# Minibinder replacements against a hemerythrin-like domain

The target was a hemerythrin-like domain-containing protein from Rhodocyclales.

Target sequence: MLPVDSRVDRLAAIGEPKLQFKEVDRLLKCAQALLEKQALGLGHSLATCPASHSAAFDKILSDALIFLTERFCYEEDLMRSFTADPLLRNHIDRHKEDHADLSAELLAIVLNLQKYGLKELVFRFQRLLGTSLDDHRRNHDAILDRWLAGTTLEKSGVLPK

Starting binder: MSDEEFMDKFFSLIGEYFEAFRNLRENPSEESEEELEKVKQEILDLLKEYGENEDPLFFRMLARALQ

Predicted structure:
Amino acid sequence: MLPVDSRVDRLAAIGEPKLQFKEVDRLLKCAQALLEKQALGLGHSLATCPASHSAAFDKILSDALIFLTERFCYEEDLMRSFTADPLLRNHIDRHKEDHADLSAELLAIVLNLQKYGLKELVFRFQRLLGTSLDDHRRNHDAILDRWLAGTTLEKSGVLPK
Amino acid sequence: MSDEEFMDKFFSLIGEYFEAFRNLRENPSEESEEELEKVKQEILDLLKEYGENEDPLFFRMLARALQ
């Protein structure tokens, strides 16, 4: 179990856009490398279960689930400061719905490991983190970032009158 | 239940799920299949309980999506 201080530090790091891209890129590369290793037969795994039984993939999925849920919880905490504004409430609700959709898709990959081979699972995983999450960042996180920047600048007195 | 308590329990159950899945791969049986399904149901029950009693819509949508 991770120490509480380590989890707080991880949550703060997740708020950094460059660290978010780095973790997503790492996970996608790990998943691709796992698929390529299976294709080459380098693991001496002919007697093993289907490719979805790889312990390395379990770790990739766990890391992705931690990353996604902690990031989304962080964003929803930030959004709480805007819930009183009726102009923003509809955008916040749609943003939270997208979090639920993405999280549900990842969890469905996890809970259906016995249904699919590694190639299909990695394909679904790559589409989720590579395309769907990128769309989420452009459609929702960018808007949230602008709201936060506007609030911070107003409090500091930096914005022009 | 606090968001922190939920997250700790959720990831504990995810770990149990992976362990049950590994056991099913290594020792296929009615018992190992039942254990995997039991842990899956525990995850679904946790998500439903949290979603019914807490504000984040994201967790309620998770519970529905897993059925």

All structures and effects on binding here were computed by a structure prediction model, so they are plausible estimates rather than measurements.

## Trial 1: p.Arg22His

The replacement p.Arg22His, in the binder's first helix, ranked about level with the starting design, which remained the template (the best design so far). Arg22 had formed a salt bridge with target Asp58. His22 hydrogen-bonded to that carboxylate and rested against target Ser54, perhaps an even trade.

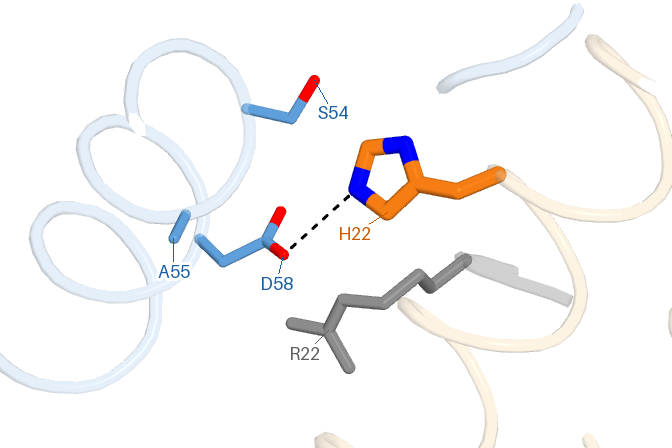
Binder p.Arg22His near target Ser54, Ala55 and Asp58, with the old side chain gray, the new one orange and target residues blue. In every panel, a dashed line is a polar contact in that particular model; the description keeps to bonds found in a majority of the models.

## Trial 2: p.Phe21Glu

With p.Phe21Glu, the design ranked far worse. Phe21, on the first helix, had lain against target Ser52, Leu113 and Gln114, whereas the variant could not be placed confidently. Burying a carboxylate beside leucine was probably costly.

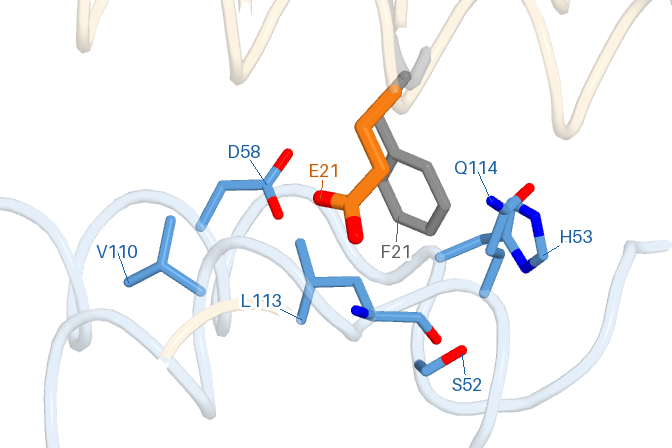
Binder p.Phe21Glu, overlaid on the template's pose, near target Ser52, Leu113 and Gln114.

## Trial 3: p.Phe21Met

At the same position, p.Phe21Met left the ranking essentially unchanged and was not retained. Met21 lost target Ser52 but kept Leu113 and Gln114, while binder Tyr17 and Lys40 gained hydrogen bonds to the target backbone. A flexible nonpolar chain could apparently stand in for the ring.

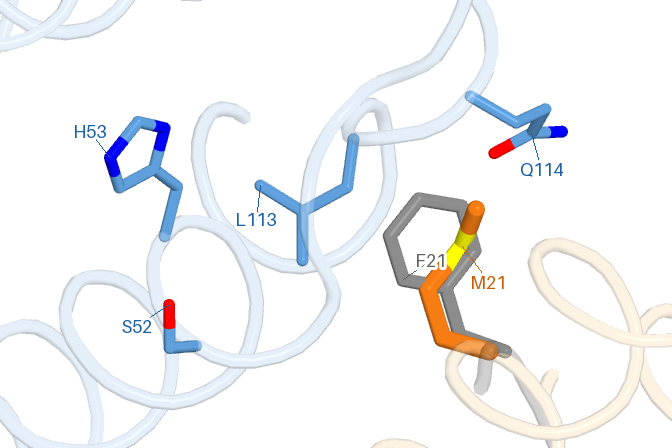
Binder p.Phe21Met with target Ser52, His53, Leu113 and Gln114.

## Trial 4: p.Phe10Thr

The first-helix replacement p.Phe10Thr ranked worse than the template. Phe10 had leaned on target Leu65, but Thr10 made no lasting contact. Threonine was probably too short and polar to cover that leucine.

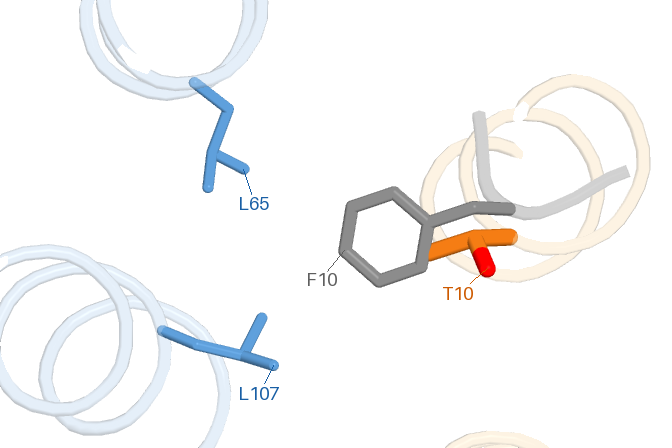
Binder p.Phe10Thr beside target Leu65 and Leu107.

## Trial 5: p.Asp8Glu and p.Phe58Val

Combining p.Asp8Glu in the first helix with p.Phe58Val in the loop made little difference to the ranking, and the template stayed. Position 8 lost its salt bridge to target Arg7, and position 58 lost its packing against target Thr69 and Cys73. New contacts may have compensated: binder Leu36 met target Gln114, and binder Arg60 met target Glu97 and Ala100.

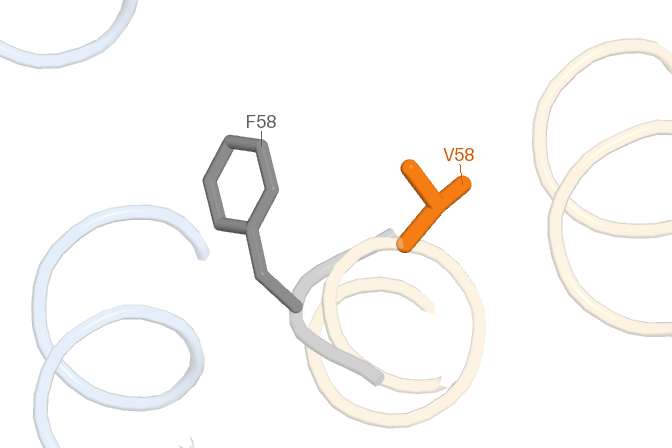
Binder p.Phe58Val, with the old binder overlaid on the new pose and no target residue near enough to draw.

## Trial 6: p.Arg25His and p.Pro56Ala

The pair p.Arg25His and p.Pro56Ala roughly tied with the template and was set aside. Arg25, on the first helix, had touched target His53 and hydrogen-bonded to the Ser52 backbone; His25 lay against target Pro50 instead. Loop position 56 had no steady contact with either side chain. Neither original residue seemed essential.

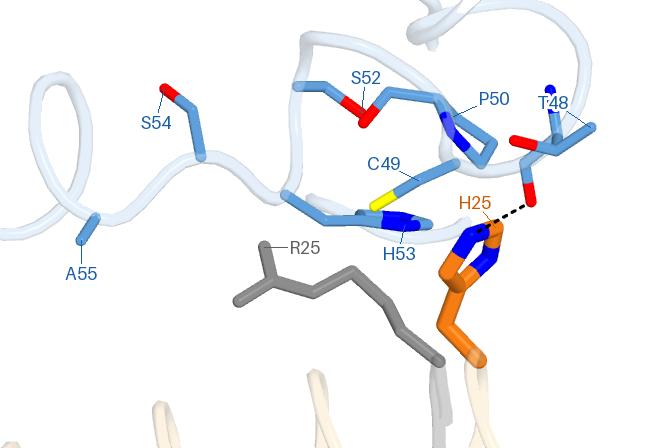
Binder p.Arg25His near target Pro50, Ser52 and His53.

## Trial 7: p.Lys40Trp

In the second helix, p.Lys40Trp ranked far worse. Lys40 had rested against target Leu111, whereas Trp40 found no steady partner, and binder Tyr17 lost its hydrogen bond to the Leu111 backbone. Binder Arg22, Arg25 and Leu57 gained contacts, suggesting that the bulky indole had shifted the binder into a less favorable position.

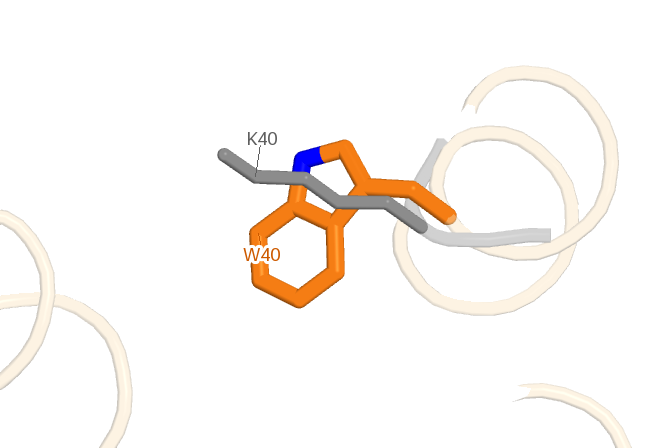
Binder p.Lys40Trp, with the old binder overlaid on the new pose and no target residue within drawing range.

## Trial 8: p.Phe18Lys

The design carrying p.Phe18Lys ranked far worse than the template. Phe18 had reached from the first helix to target Asp58, Leu61, Val110 and Leu113; with lysine, no reliable binding arrangement emerged. Despite the nearby aspartate, this mostly hydrophobic patch probably could not accommodate a charge.

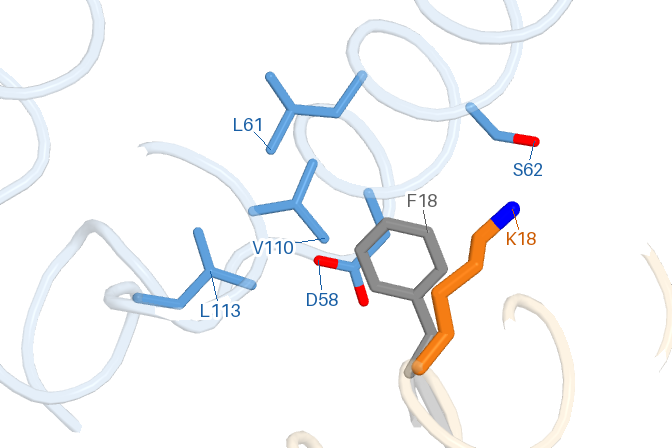
Binder p.Phe18Lys, overlaid on the template's pose, among target Asp58, Leu61, Val110 and Leu113.

## Trial 9: p.Met7Phe and p.Phe10Gln

Together, p.Met7Phe and p.Phe10Gln in the first helix ranked far worse. Position 7 switched from target Glu70 to target Arg7, while position 10 left target Leu65 and only grazed Thr69. Losing Phe10 plausibly hurt, as in trial 4, but the two effects could not be separated.

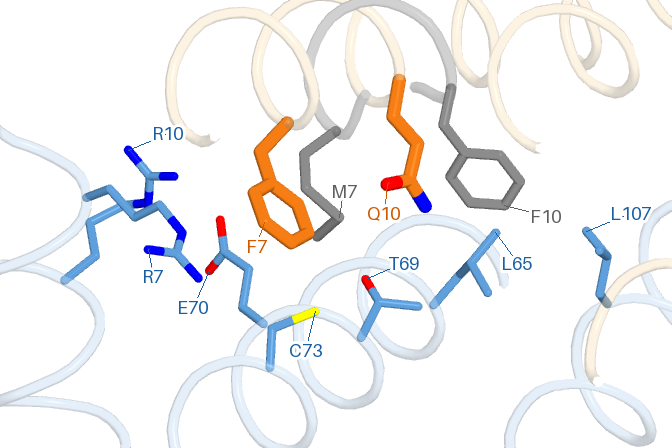
Binder p.Met7Phe and p.Phe10Gln with target Arg7, Leu65, Thr69 and Glu70.

## Trial 10: p.Glu4Trp and p.Ile14Lys

A far worse ranking followed p.Glu4Trp and p.Ile14Lys, both in the first helix. Glu4 had only brushed target Val4 and Arg7, while Ile14 had sat against target Leu65. The variant's placement was uncertain. A charge facing Leu65 seemed the likelier cause, although neither replacement was tested alone.

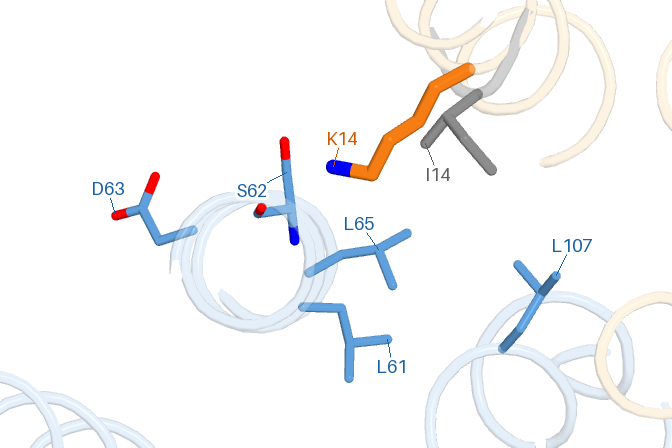
Binder p.Ile14Lys, overlaid on the template's pose, near target Leu61, Leu65 and Leu107.

## Trial 11: p.Leu57Glu

The loop replacement p.Leu57Glu ranked about the same and was not carried forward. Leu57 had scarcely reached target Ala100. Glu57 formed a salt bridge with target Lys96 but also approached target Asp93, so attraction and repulsion may have cancelled.

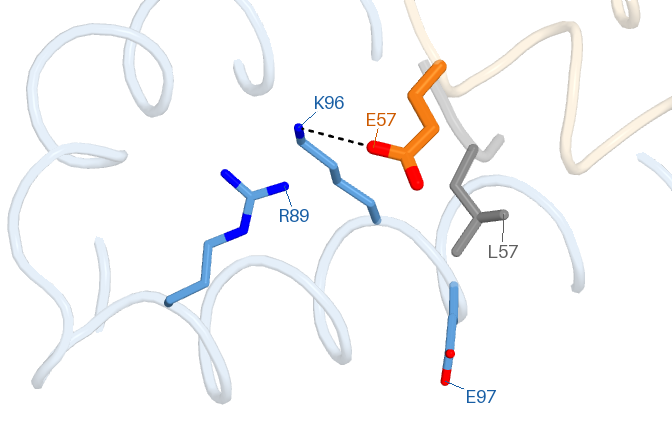
Binder p.Leu57Glu near target Arg89, Lys96 and Glu97.

## Trial 12: p.Phe11Val

Introducing p.Phe11Val into the first helix made the design rank worse. Phe11 had spanned target Leu65 and Ile66, but the smaller valine reached only Ile66. New contacts from binder Met7 to target Arg7 and Ile66 apparently did not make up for the reduced cover on Leu65.

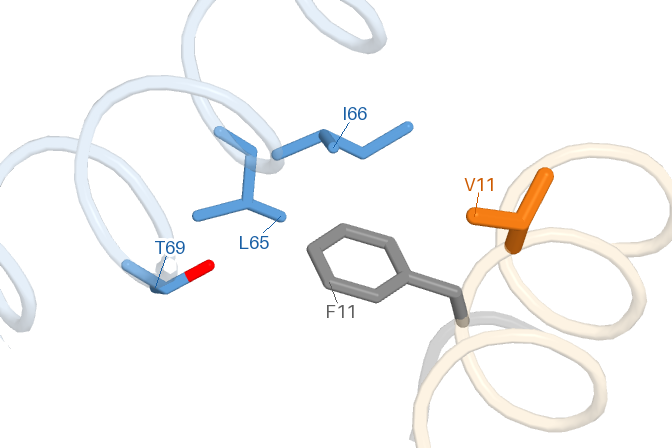
Binder p.Phe11Val beside target Leu65, Ile66 and Thr69.

## Trial 13: p.Phe18Asn and p.Phe21Trp

The combination of p.Phe18Asn and p.Phe21Trp ranked far worse. The two phenylalanines had covered the patch around target Leu113, and without them the binder could not be positioned reliably. Asparagine may have been too polar, tryptophan too large, or both.

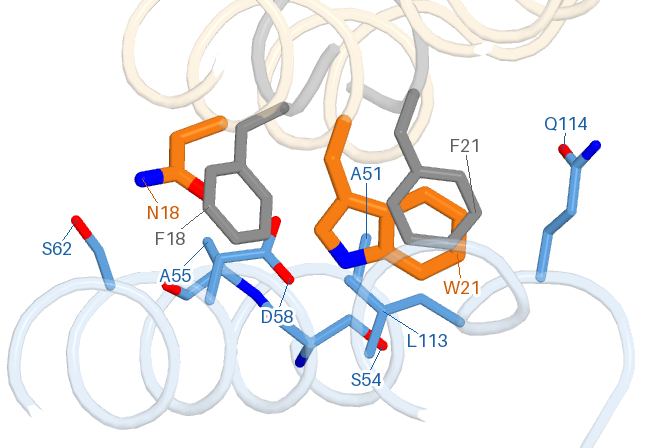
Binder p.Phe18Asn and p.Phe21Trp with target Asp58, Ser62, Leu113 and Gln114.

## Trial 14: p.Tyr17Phe

With p.Tyr17Phe in the first helix, the design ranked better and became the template. The ring still lay against target Val110 and Leu111, but the hydrogen bond to the Leu111 backbone was gone. The contacts alone did not explain the gain; possibly that bond had not repaid the cost of taking the hydroxyl out of water.

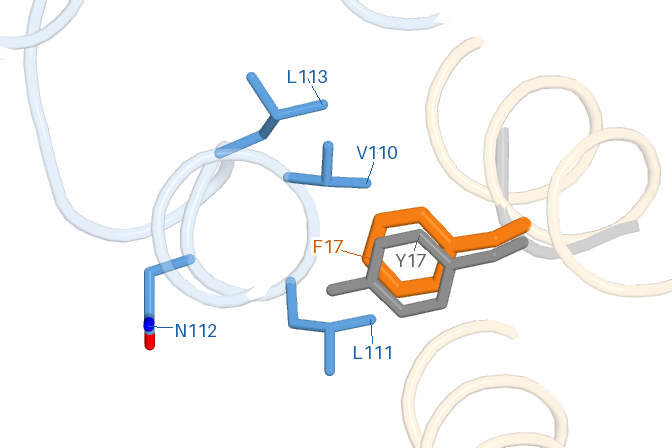
Binder p.Tyr17Phe near target Val110, Leu111, Asn112 and Leu113.

## Trial 15: p.Met61Arg and p.Leu62Glu

Added to the Phe17 template, the loop replacements p.Met61Arg and p.Leu62Glu ranked better, and both were kept. Met61 had touched target Ser103. Arg61 formed salt bridges with target Glu97 and Asp101, hydrogen-bonded to the Glu97 backbone and lay against Ala100. Leu62 had lacked a steady contact, and Glu62 only skimmed target Ala104.

Elsewhere, binder Leu44, Asp55 and Phe59 gained contacts with target Leu111, Lys96 and Leu65, respectively, while binder Phe11 lost target Ile66. Arginine's fit to the acidic patch was a plausible explanation, but its contribution was not isolated.

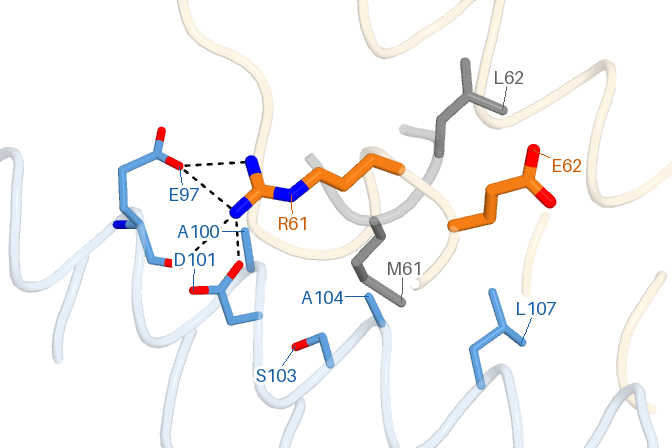
Binder p.Met61Arg and p.Leu62Glu near target Glu97, Ala100, Asp101, Ser103 and Ala104.

## Trial 16: p.Phe58Ser

Against the updated template, p.Phe58Ser ranked worse and was dropped. Phe58 had nestled among target Thr69, Phe72, Cys73, His99 and Ser103. Ser58 hydrogen-bonded to target Glu76 and the Lys96 backbone and touched His99 and Ala100, but binder Leu44, Phe59 and Arg60 each lost an interaction. The new polar bonds seemed a poor exchange for the ring's packing. Valine had been tolerated in trial 5, perhaps because it was nonpolar or because the ring was less enclosed in that template.

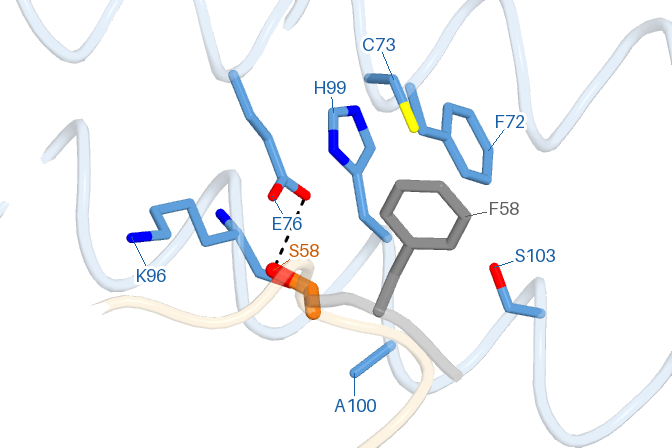
Binder p.Phe58Ser among target Phe72, Cys73, Glu76, Lys96 and His99.

## The final design

The best design came from trial 15 and carried p.Tyr17Phe, p.Met61Arg and p.Leu62Glu. It ranked far better than the start, with a confidently predicted interface.

Final binder: MSDEEFMDKFFSLIGEFFEAFRNLRENPSEESEEELEKVKQEILDLLKEYGENEDPLFFRREARALQ

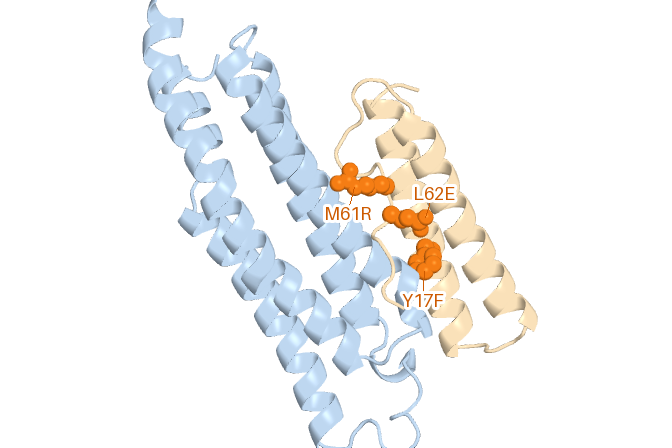
The final complex, with the target pale blue, the binder pale orange and the side chains that differ from the start as orange spheres.

## What the target wanted

The predictions favored a hydrophobic face on the binder's first helix. Phe10, Phe11 and Ile14 covered the region around target Leu65 and Leu107, while Phe17, Phe18 and Phe21 covered target Leu61, Val110, Leu111 and Leu113. Phenylalanine outranked tyrosine at position 17, and methionine sufficed at 21. In the binder's loop, they favored a ring at 58 and the pair Arg61 and Glu62, with the arginine facing target Glu97 and Asp101. Binder positions 8, 22, 25, 56 and 57 tolerated the replacements tried.

The predictions disfavored small side chains at binder positions 10 and 11, charges at 18, 21 and probably 14, tryptophan in place of Lys40 beside target Leu111, and serine at 58.